Q: The target is an FCP1 homology domain-containing protein from Neisseriaceae: MLLFLDFDGVLHSAYAFRQEQMFSQVPLFERFFRQPENARIQFVISSTWRHGRDLAALRRPFSPDIAQRIIGKTPEHVATSPIAPREQEILCYLADNLIPNEPWLALDDARSYFHHHSQRVHFCAADTGLTERDLPALAQLIARIRSHDSAA

The starting binder is a nanobody, numbered sequentially along its chain: QVQLVETGGGLVQPGGSLRLSCTASGYTSIDIVSNWVRQAPGKGLEWLSGIRYDGNEKYYVDSVKGRFTISRDNAKNTLYLQMNSLQPDDTAVYFCARRFFDEETGEFYFYWGQGTQVTVSS

Here is the predicted structure of the unmutated complex.
């Protein structure tokens, strides 16, 4: 199972305007994904932070055990519009890596980047990023995708 | 080598309007999030508004919602703040804070302009 991970509005507030405000929610993210039921989930960076950066740079905010679970970044599509540009990038990643049926979800704050009917995205509040209040819904989403996408 | 220049400040009467601009120069990657911040006399920095690089997500502090509009023109590398219904409490130095990739360090940093003075008085 892959989690497509945004940075701004997830790992810190989208309102962050100083360097010291960056990555304030990384400890919570790491604690949740260190839980045994989540330990097999790997991460692919879908954030605009991926522009012009290699994987080593994208891994730097994370502890080593989580950083090594960041396995890639989505391709950059210059869409001049409209709804779901990030969802399209995610689907391109899966196709490009020959895994179109891989169970996946996204963790983001920007509803306009996904189809409004999407059932694969947990949206954080942009003003806080990921908080404790997100965790029950995120856990339910992971469990639902694991059971629904499971191919015997 | 990244340089940010704010323009468009000045003296206006209450209820007036101003449009601030922030133009970036120098070699940079695409900035991810760009912000307007102000500092009133004797006060700390107040974040006002932010915009993502594609213009699809815009954020405002409650005190300026409906009066201020952030926008950007990526072809001109320019960030804008349209300020309407200005009041004396809006008197401040207005800064843009834009995040750019620093190729030497491999990190994102916020760059700040020198600011532009906005004075609202009768």
């Amino acid at each position: 199972m892959l989690l497509f991970l945004d940075f701004d509005g997830v790992l810190h507030s989208a309102y962050a305007f100083r360097q010291e405000q960056m990555f304030s929610q990384v400890p919570l993210f790491e604690r949740f994904f260190r839980q045994p039921e989540n330990a097999r989930i790997q991460f692919v960076i879908s954030s605009t932070w991926r522009h012009g950066r290699d994987l080593a740079a994208l891994r730097r905010p994370f502890s080593p055990d989580i950083a090594q679970r960041i396995i890639g970044k989505t391709p950059e599509h210059v869409a001049t519009s409209p709804i779901a540009p990030r969802e399209q990038e995610i689907l391109c990643y899966l196709a490009d890596n020959l895994i179109p049926n891989e169970p996946w979800l996204a963790l983001d704050d920007a509803r306009s980047y996904f189809h409004h009917h999407s059932q694969r995205v947990h949206f954080c509040a942009a003003d806080t990023g990921l908080t404790e209040r997100d965790l029950p819904a995120l856990a339910q989403l992971i469990a639902r995708i694991r059971s629904h996408d499971s191919a015997a | 080598q990244v340089q940010l220049v704010e323009t468009g400040g000045g003296l206006v009467q209450p209820g007036g309007s101003l449009r601030l601009s922030c133009t970036a120069s120098g070699y940079t990657s695409i900035d991810i999030v760009s912000n307007w911040v102000r500092q009133a006399p004797g006060k700390g920095l107040e974040w006002l508004s932010g915009i993502r690089y594609d213009g699809n997500e815009k954020y405002y502090v409650d005190s300026v919602k409906g009066r201020f509009t952030i926008s950007r023109d990526n072809a001109k590398n320019t960030l804008y703040l349209q300020m309407n219904s200005l009041q004396p409490d809006d008197t401040a130095v207005y800064f843009c804070a834009r995040r750019f990739f620093d190729e030497e360090t491999g990190e994102f940093y916020f760059y700040w302009g020198q600011g532009t003075q906005v004075t609202v008085s009768s």

A: All structures and binding effects described here are computed predictions, not measurements.

Q: The first step is V33K/F108K. The binder's Val33, in CDR1, grazes target Asp8 and Ala14. Its Phe108, in CDR3, rests against target Trp49 and Arg53 and makes a backbone hydrogen bond to Gln19. Can this variant out-bind the starting design?

A: No, it is predicted to fall far short. No reliable bound structure emerges, so contacts cannot explain the loss, and neither lysine can be blamed alone.

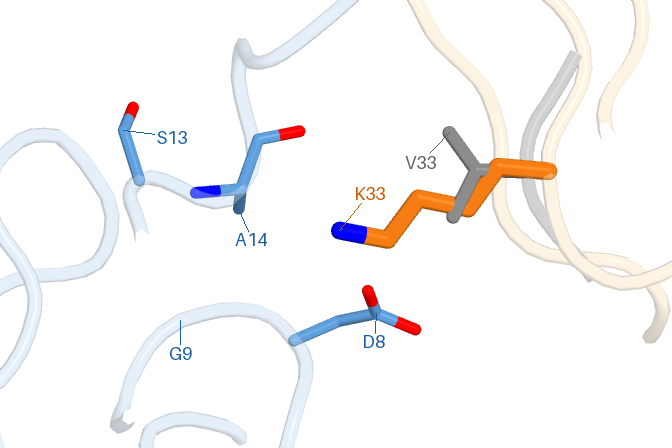
V33K is overlaid on the earlier pose near target Asp8 and Ala14, with the old side chain gray, the new one orange and target residues blue. Dashes in these pictures mark polar contacts in a single prediction; a bond that most other predictions lack is treated as absent in the text.

Q: In CDR2, Arg52 forms a salt bridge with target Asp109 and hydrogen-bonds to the Asp8 backbone, but sits near the target's positive Arg86. How does R52Y look for binding?

A: Unremarkable, with predicted binding about unchanged. Tyr52 hydrogen-bonds to Asp109, and binder Tyr59 gains contact with target Ala126. Relief from charge repulsion may offset the lost salt bridge.

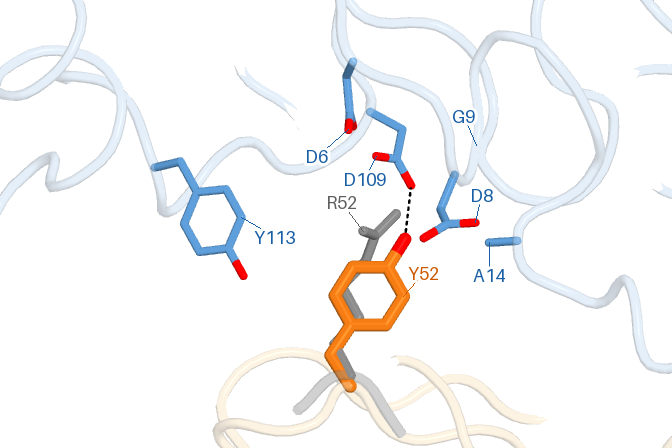
R52Y is shown with target Asp8, Ala14, Asp109 and Tyr113.

Q: Phe101 in CDR3 lies against target Arg53. In which direction does F101Y push binding?

A: Nowhere much, by prediction. Tyr101 keeps the same contact, which suggests that the added hydroxyl contributes little.

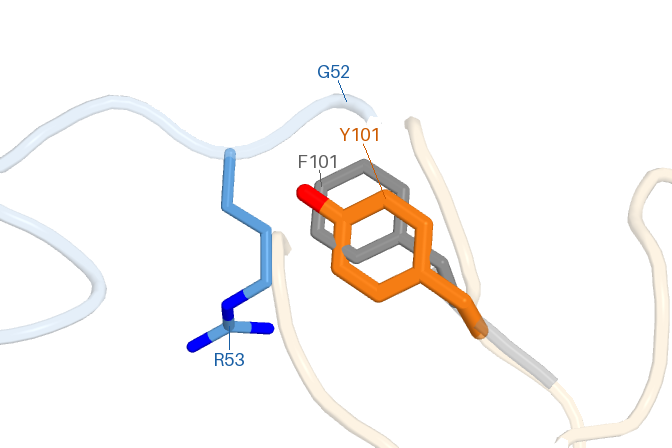
F101Y appears beside target Gly52 and Arg53.

Q: Glu107 in CDR3 forms a salt bridge with target Arg60. How does the E107Y variant compare in affinity with the incumbent, still the starting design?

A: Its predicted affinity matches closely. Tyr107 leans on Arg60, while binder Val33 and Tyr59 gain contacts with target Asp8 and Ala126, respectively. The added packing may make up for the missing charge pair.

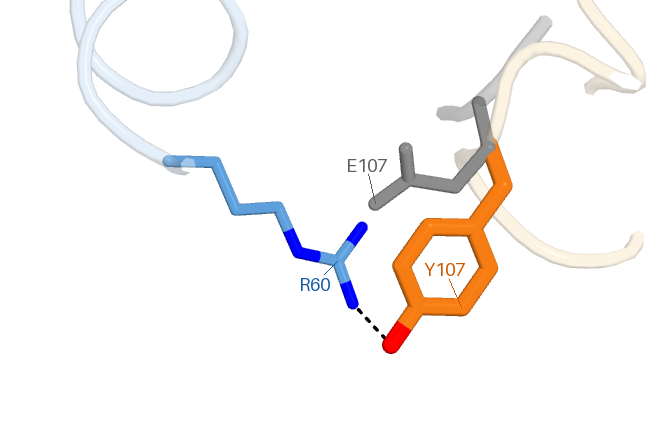
E107Y is shown with target Arg60.

Q: F108E puts an acid in place of the binder ring that meets target Trp49 and Arg53. Is this variant going to bind worse?

A: No, it is expected to bind about equally. Glu108 still touches both residues and adds a salt bridge with Arg53, although binder Ile32 loses contact with target Thr48. Position 108 apparently does not need an aromatic ring.

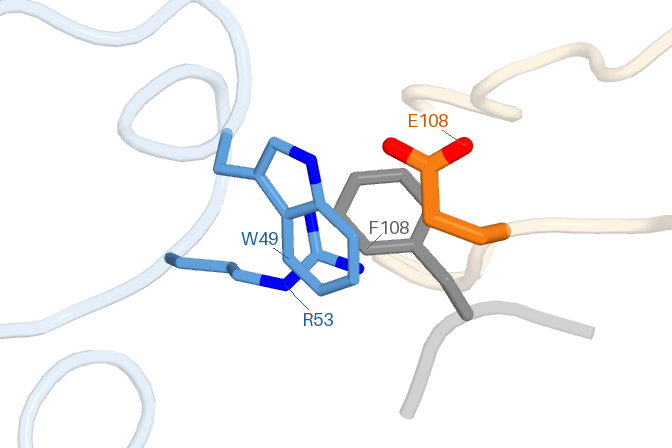
F108E appears with target Trp49 and Arg53.

Q: F101E/G106A changes two CDR3 residues: Phe101, against target Arg53, and Gly106, whose backbone hydrogen-bonds to target Arg60. Can this variant out-bind the incumbent?

A: Yes, it is predicted to, and both substitutions are carried forward. Glu101 stays against Arg53 and adds a salt bridge, while Ala106 contacts the same arginine and hydrogen-bonds to it through its backbone. Binder Phe108 trades Arg53 for packing against target Gln19 and Met22. An acid plausibly suits this positive patch, but neither substitution is tested alone.

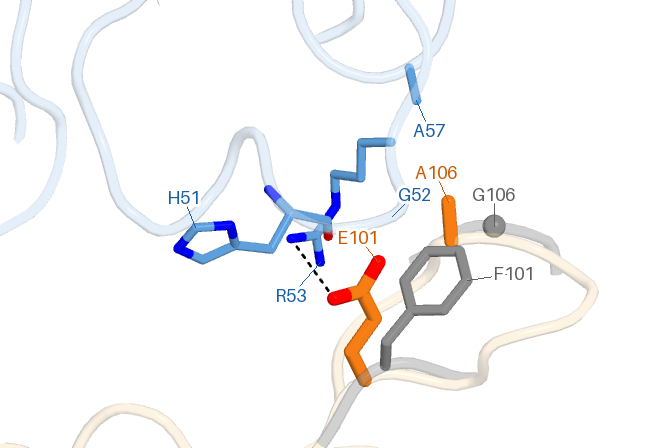
F101E/G106A is shown with target His51, Gly52, Arg53 and Ala57.

Q: Binder Val33 only brushes target Asp8 and Ala14, while binder Phe108 now touches target Gln19, Met22, Phe23 and Trp49. How does V33R/F108I look?

A: Poor; modelled binding deteriorates. Arg33 gains a salt bridge with Asp8, but binder Arg52 loses its own with target Asp109, and Ile108 keeps only Trp49. The new charge pair may not repay the disturbance around it, though the two substitutions' effects cannot be separated.

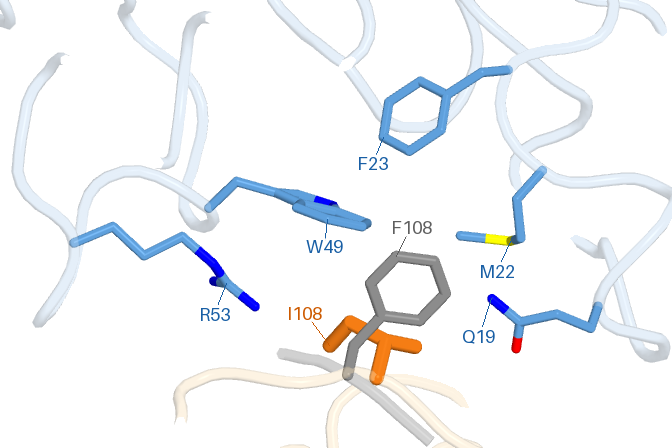
F108I appears among target Gln19, Met22, Phe23 and Trp49.

Q: Asn35 in CDR1 touches target Phe17, and Phe110 in CDR3 lies along target Ala16 through Gln19 and Met22. In which direction does N35D/F110Y push binding?

A: Sharply downward in the prediction, with no trustworthy pose to inspect. Placing a charge or a hydroxyl near the nonpolar Phe17 could be costly, since both must shed water to be buried, but that is conjecture.

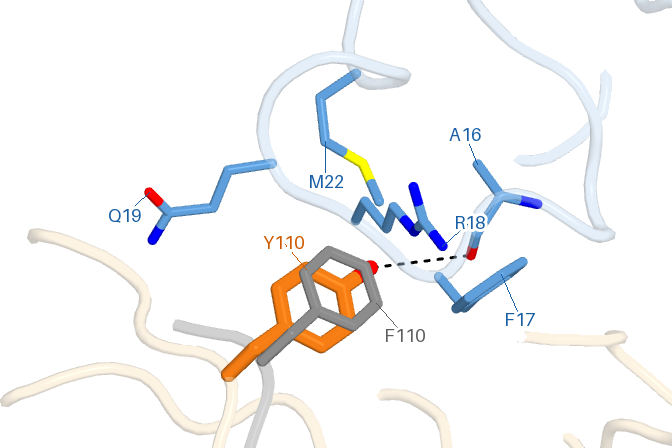
F110Y is shown with target Ala16, Phe17, Arg18, Gln19 and Met22.

Q: R52S shortens binder Arg52, which pairs with target Asp109. How does this variant's affinity compare with the incumbent's?

A: Its computed affinity falls short. Ser52 merely skims target Tyr113, and binder Ile32 and Phe108 lose, respectively, a contact with target Thr48 and a hydrogen bond to Gln19. Since tyrosine is tolerated in the starting design, position 52 may need reach and a hydrogen-bond donor more than a charge.

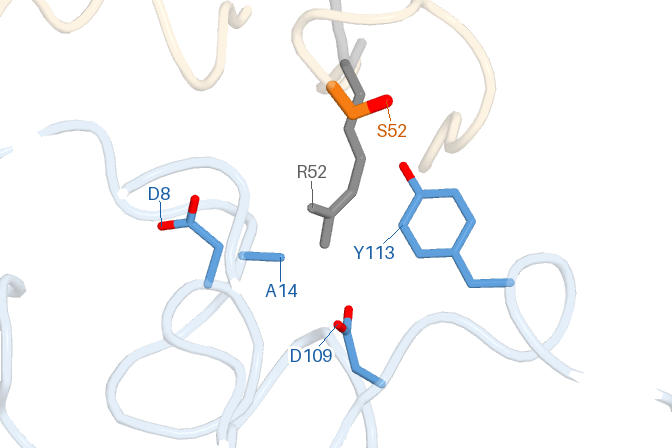
R52S appears with target Asp8, Ala14, Asp109 and Tyr113.

Q: In the incumbent, Glu107 hardly reaches target Arg53 and Arg60. Is the E107D variant going to bind worse?

A: No, about equally, according to the prediction, so the incumbent stays. Asp107 forms a salt bridge with Arg60 for no clear benefit. With tyrosine also neutral here, this position seems to matter little.

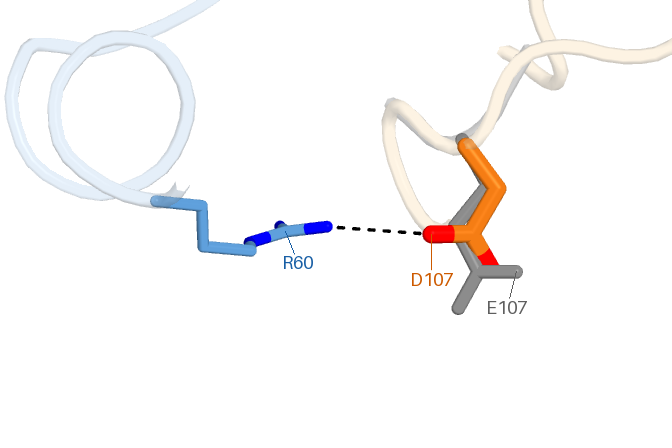
E107D is shown beside target Arg60.

Q: N35F places a ring where binder Asn35 meets target Phe17. Can this variant out-bind the incumbent?

A: No, it is a predicted tie. Phe35 also lies against Phe17, while binder Ile32 slips off target Thr48. The larger side chain finds no new partner, which may be why it adds nothing.

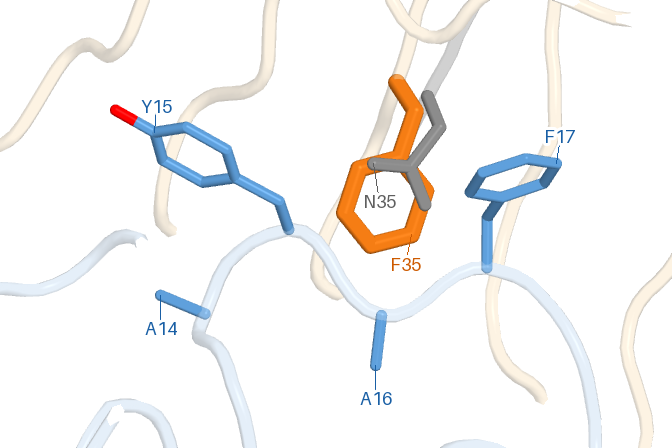
N35F appears with target Ala14, Tyr15, Ala16 and Phe17.

Q: Tyr59 in CDR2 sits against target Ala14, Tyr15 and Ala126. How does Y59F look for binding?

A: Poor; predicted binding weakens. Phe59 keeps Tyr15 and Ala126 but loses Ala14. Hydrogen bonds from binder Asp54 to target Tyr113 and from binder Phe108 to target Gln19 also disappear. The hydroxyl may help seat the binder, although it has no evident hydrogen bond in the incumbent, so the contacts explain this only partly.

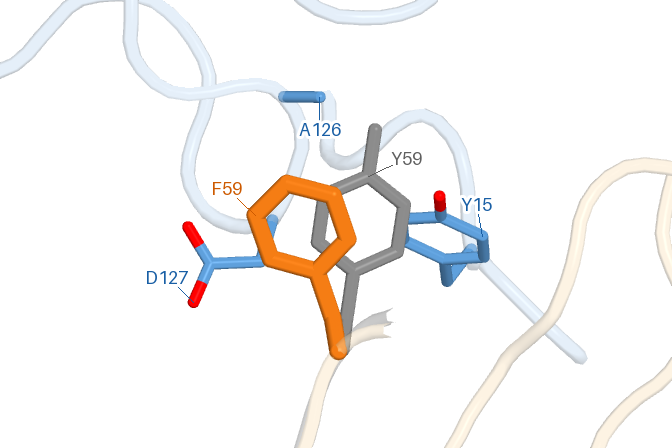
Y59F is shown near target Tyr15, Ala126 and Asp127, with the old binder overlaid on the new pose.

Q: Binder Phe108 touches target Gln19, Met22, Phe23 and Trp49, with a backbone hydrogen bond to Gln19. In which direction does F108Q push binding?

A: Upward, by prediction, and this variant becomes the incumbent. Gln108 itself keeps only Trp49, but the binder repositions. Its Val33 meets target Tyr15, its Asn35 hydrogen-bonds to that residue's backbone, and its Arg52 reaches target Ala14, while some other contacts lapse. The gain may come from the new seating more than from the glutamine's own contact.

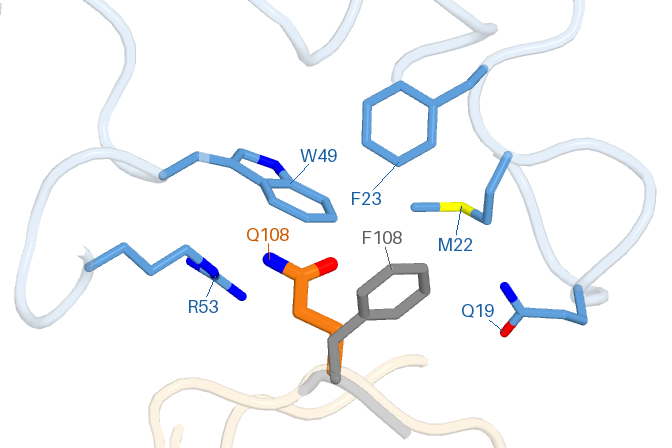
F108Q appears among target Gln19, Met22, Phe23, Trp49 and Arg53.

Q: Arg99 in CDR3 forms a salt bridge with target Asp8, hydrogen-bonds to the backbones of Ala14 and Ala16, and touches Met22. How does the R99L variant compare with the incumbent in affinity?

A: It is predicted to outperform the incumbent, and replaces it. Leu99 gives up those contacts to lie against target Trp49. The pose moves again, bringing binder Ile32 and Val33 onto Trp49 too. A hydrophobic cluster around that ring may be worth more than the arginine's polar bonds, which carry the cost of stripping water from a charge.

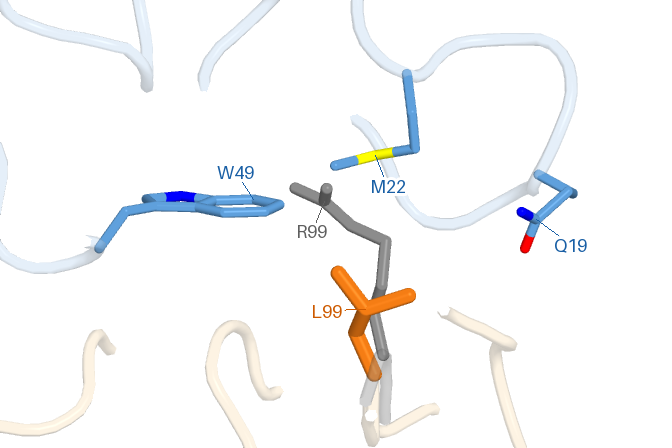
R99L is shown near target Gln19, Met22 and Trp49, with the old binder overlaid on the new pose.

Q: Binder Val33 now rests on target Trp49, and binder Glu101 pairs with target Arg53. Is the V33L/E101Q variant going to bind worse?

A: Yes, far worse in the prediction. Leu33 contacts target Met22 instead of Trp49, and Gln101 touches and hydrogen-bonds to Arg53 without a salt bridge. Disrupting the cluster, removing the charge, or both could be responsible.

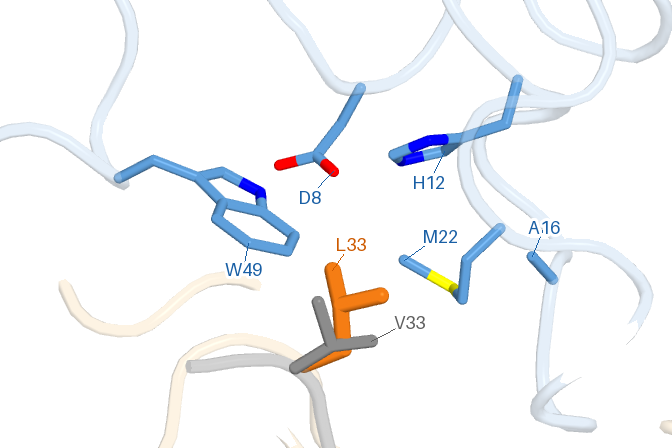
V33L appears with target Asp8, Ala16, Met22 and Trp49.

Q: Which design is best overall?

A: The one carrying R99L/F101E/G106A/F108Q, which has a confidently modelled interface and is predicted to bind far better than the start: QVQLVETGGGLVQPGGSLRLSCTASGYTSIDIVSNWVRQAPGKGLEWLSGIRYDGNEKYYVDSVKGRFTISRDNAKNTLYLQMNSLQPDDTAVYFCARLFEDEETAEQYFYWGQGTQVTVSS

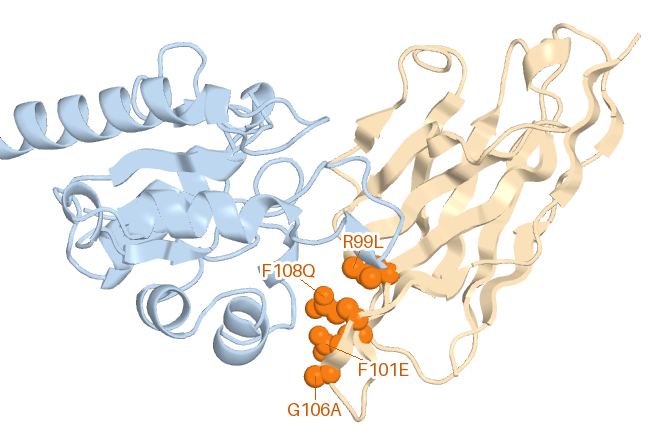
The whole final complex shows the target in pale blue and the binder in pale orange, with side chains changed from the start as orange spheres.

Q: What does this target want from a binder?

A: The predictions favor nonpolar cover for two target rings. Trp49 takes the binder's aliphatic Ile32, Val33 and Leu99, with Gln108 alongside. Phe17 takes binder Asn35 and Phe110, plus the framework's Val37, Leu45, Trp47 and Trp112, which no step varies.

Around these patches, they favor an acid at binder position 101 facing target Arg53, together with alanine at 106, whose backbone ends up bonding to target Arg60. Position 52 suits a long hydrogen-bond donor, with arginine finally pairing with target Asp8. Position 59 suits tyrosine, which lies against target Tyr15 and ends up hydrogen-bonding to Asp109.

They argue against serine at 52 and phenylalanine at 59. Larger residues at 33 and the N35D/F110Y combination also look risky, though that evidence comes only from double substitutions. An extra salt bridge does not by itself promise better predicted binding, so each substitution is best judged by how the whole interface settles around it.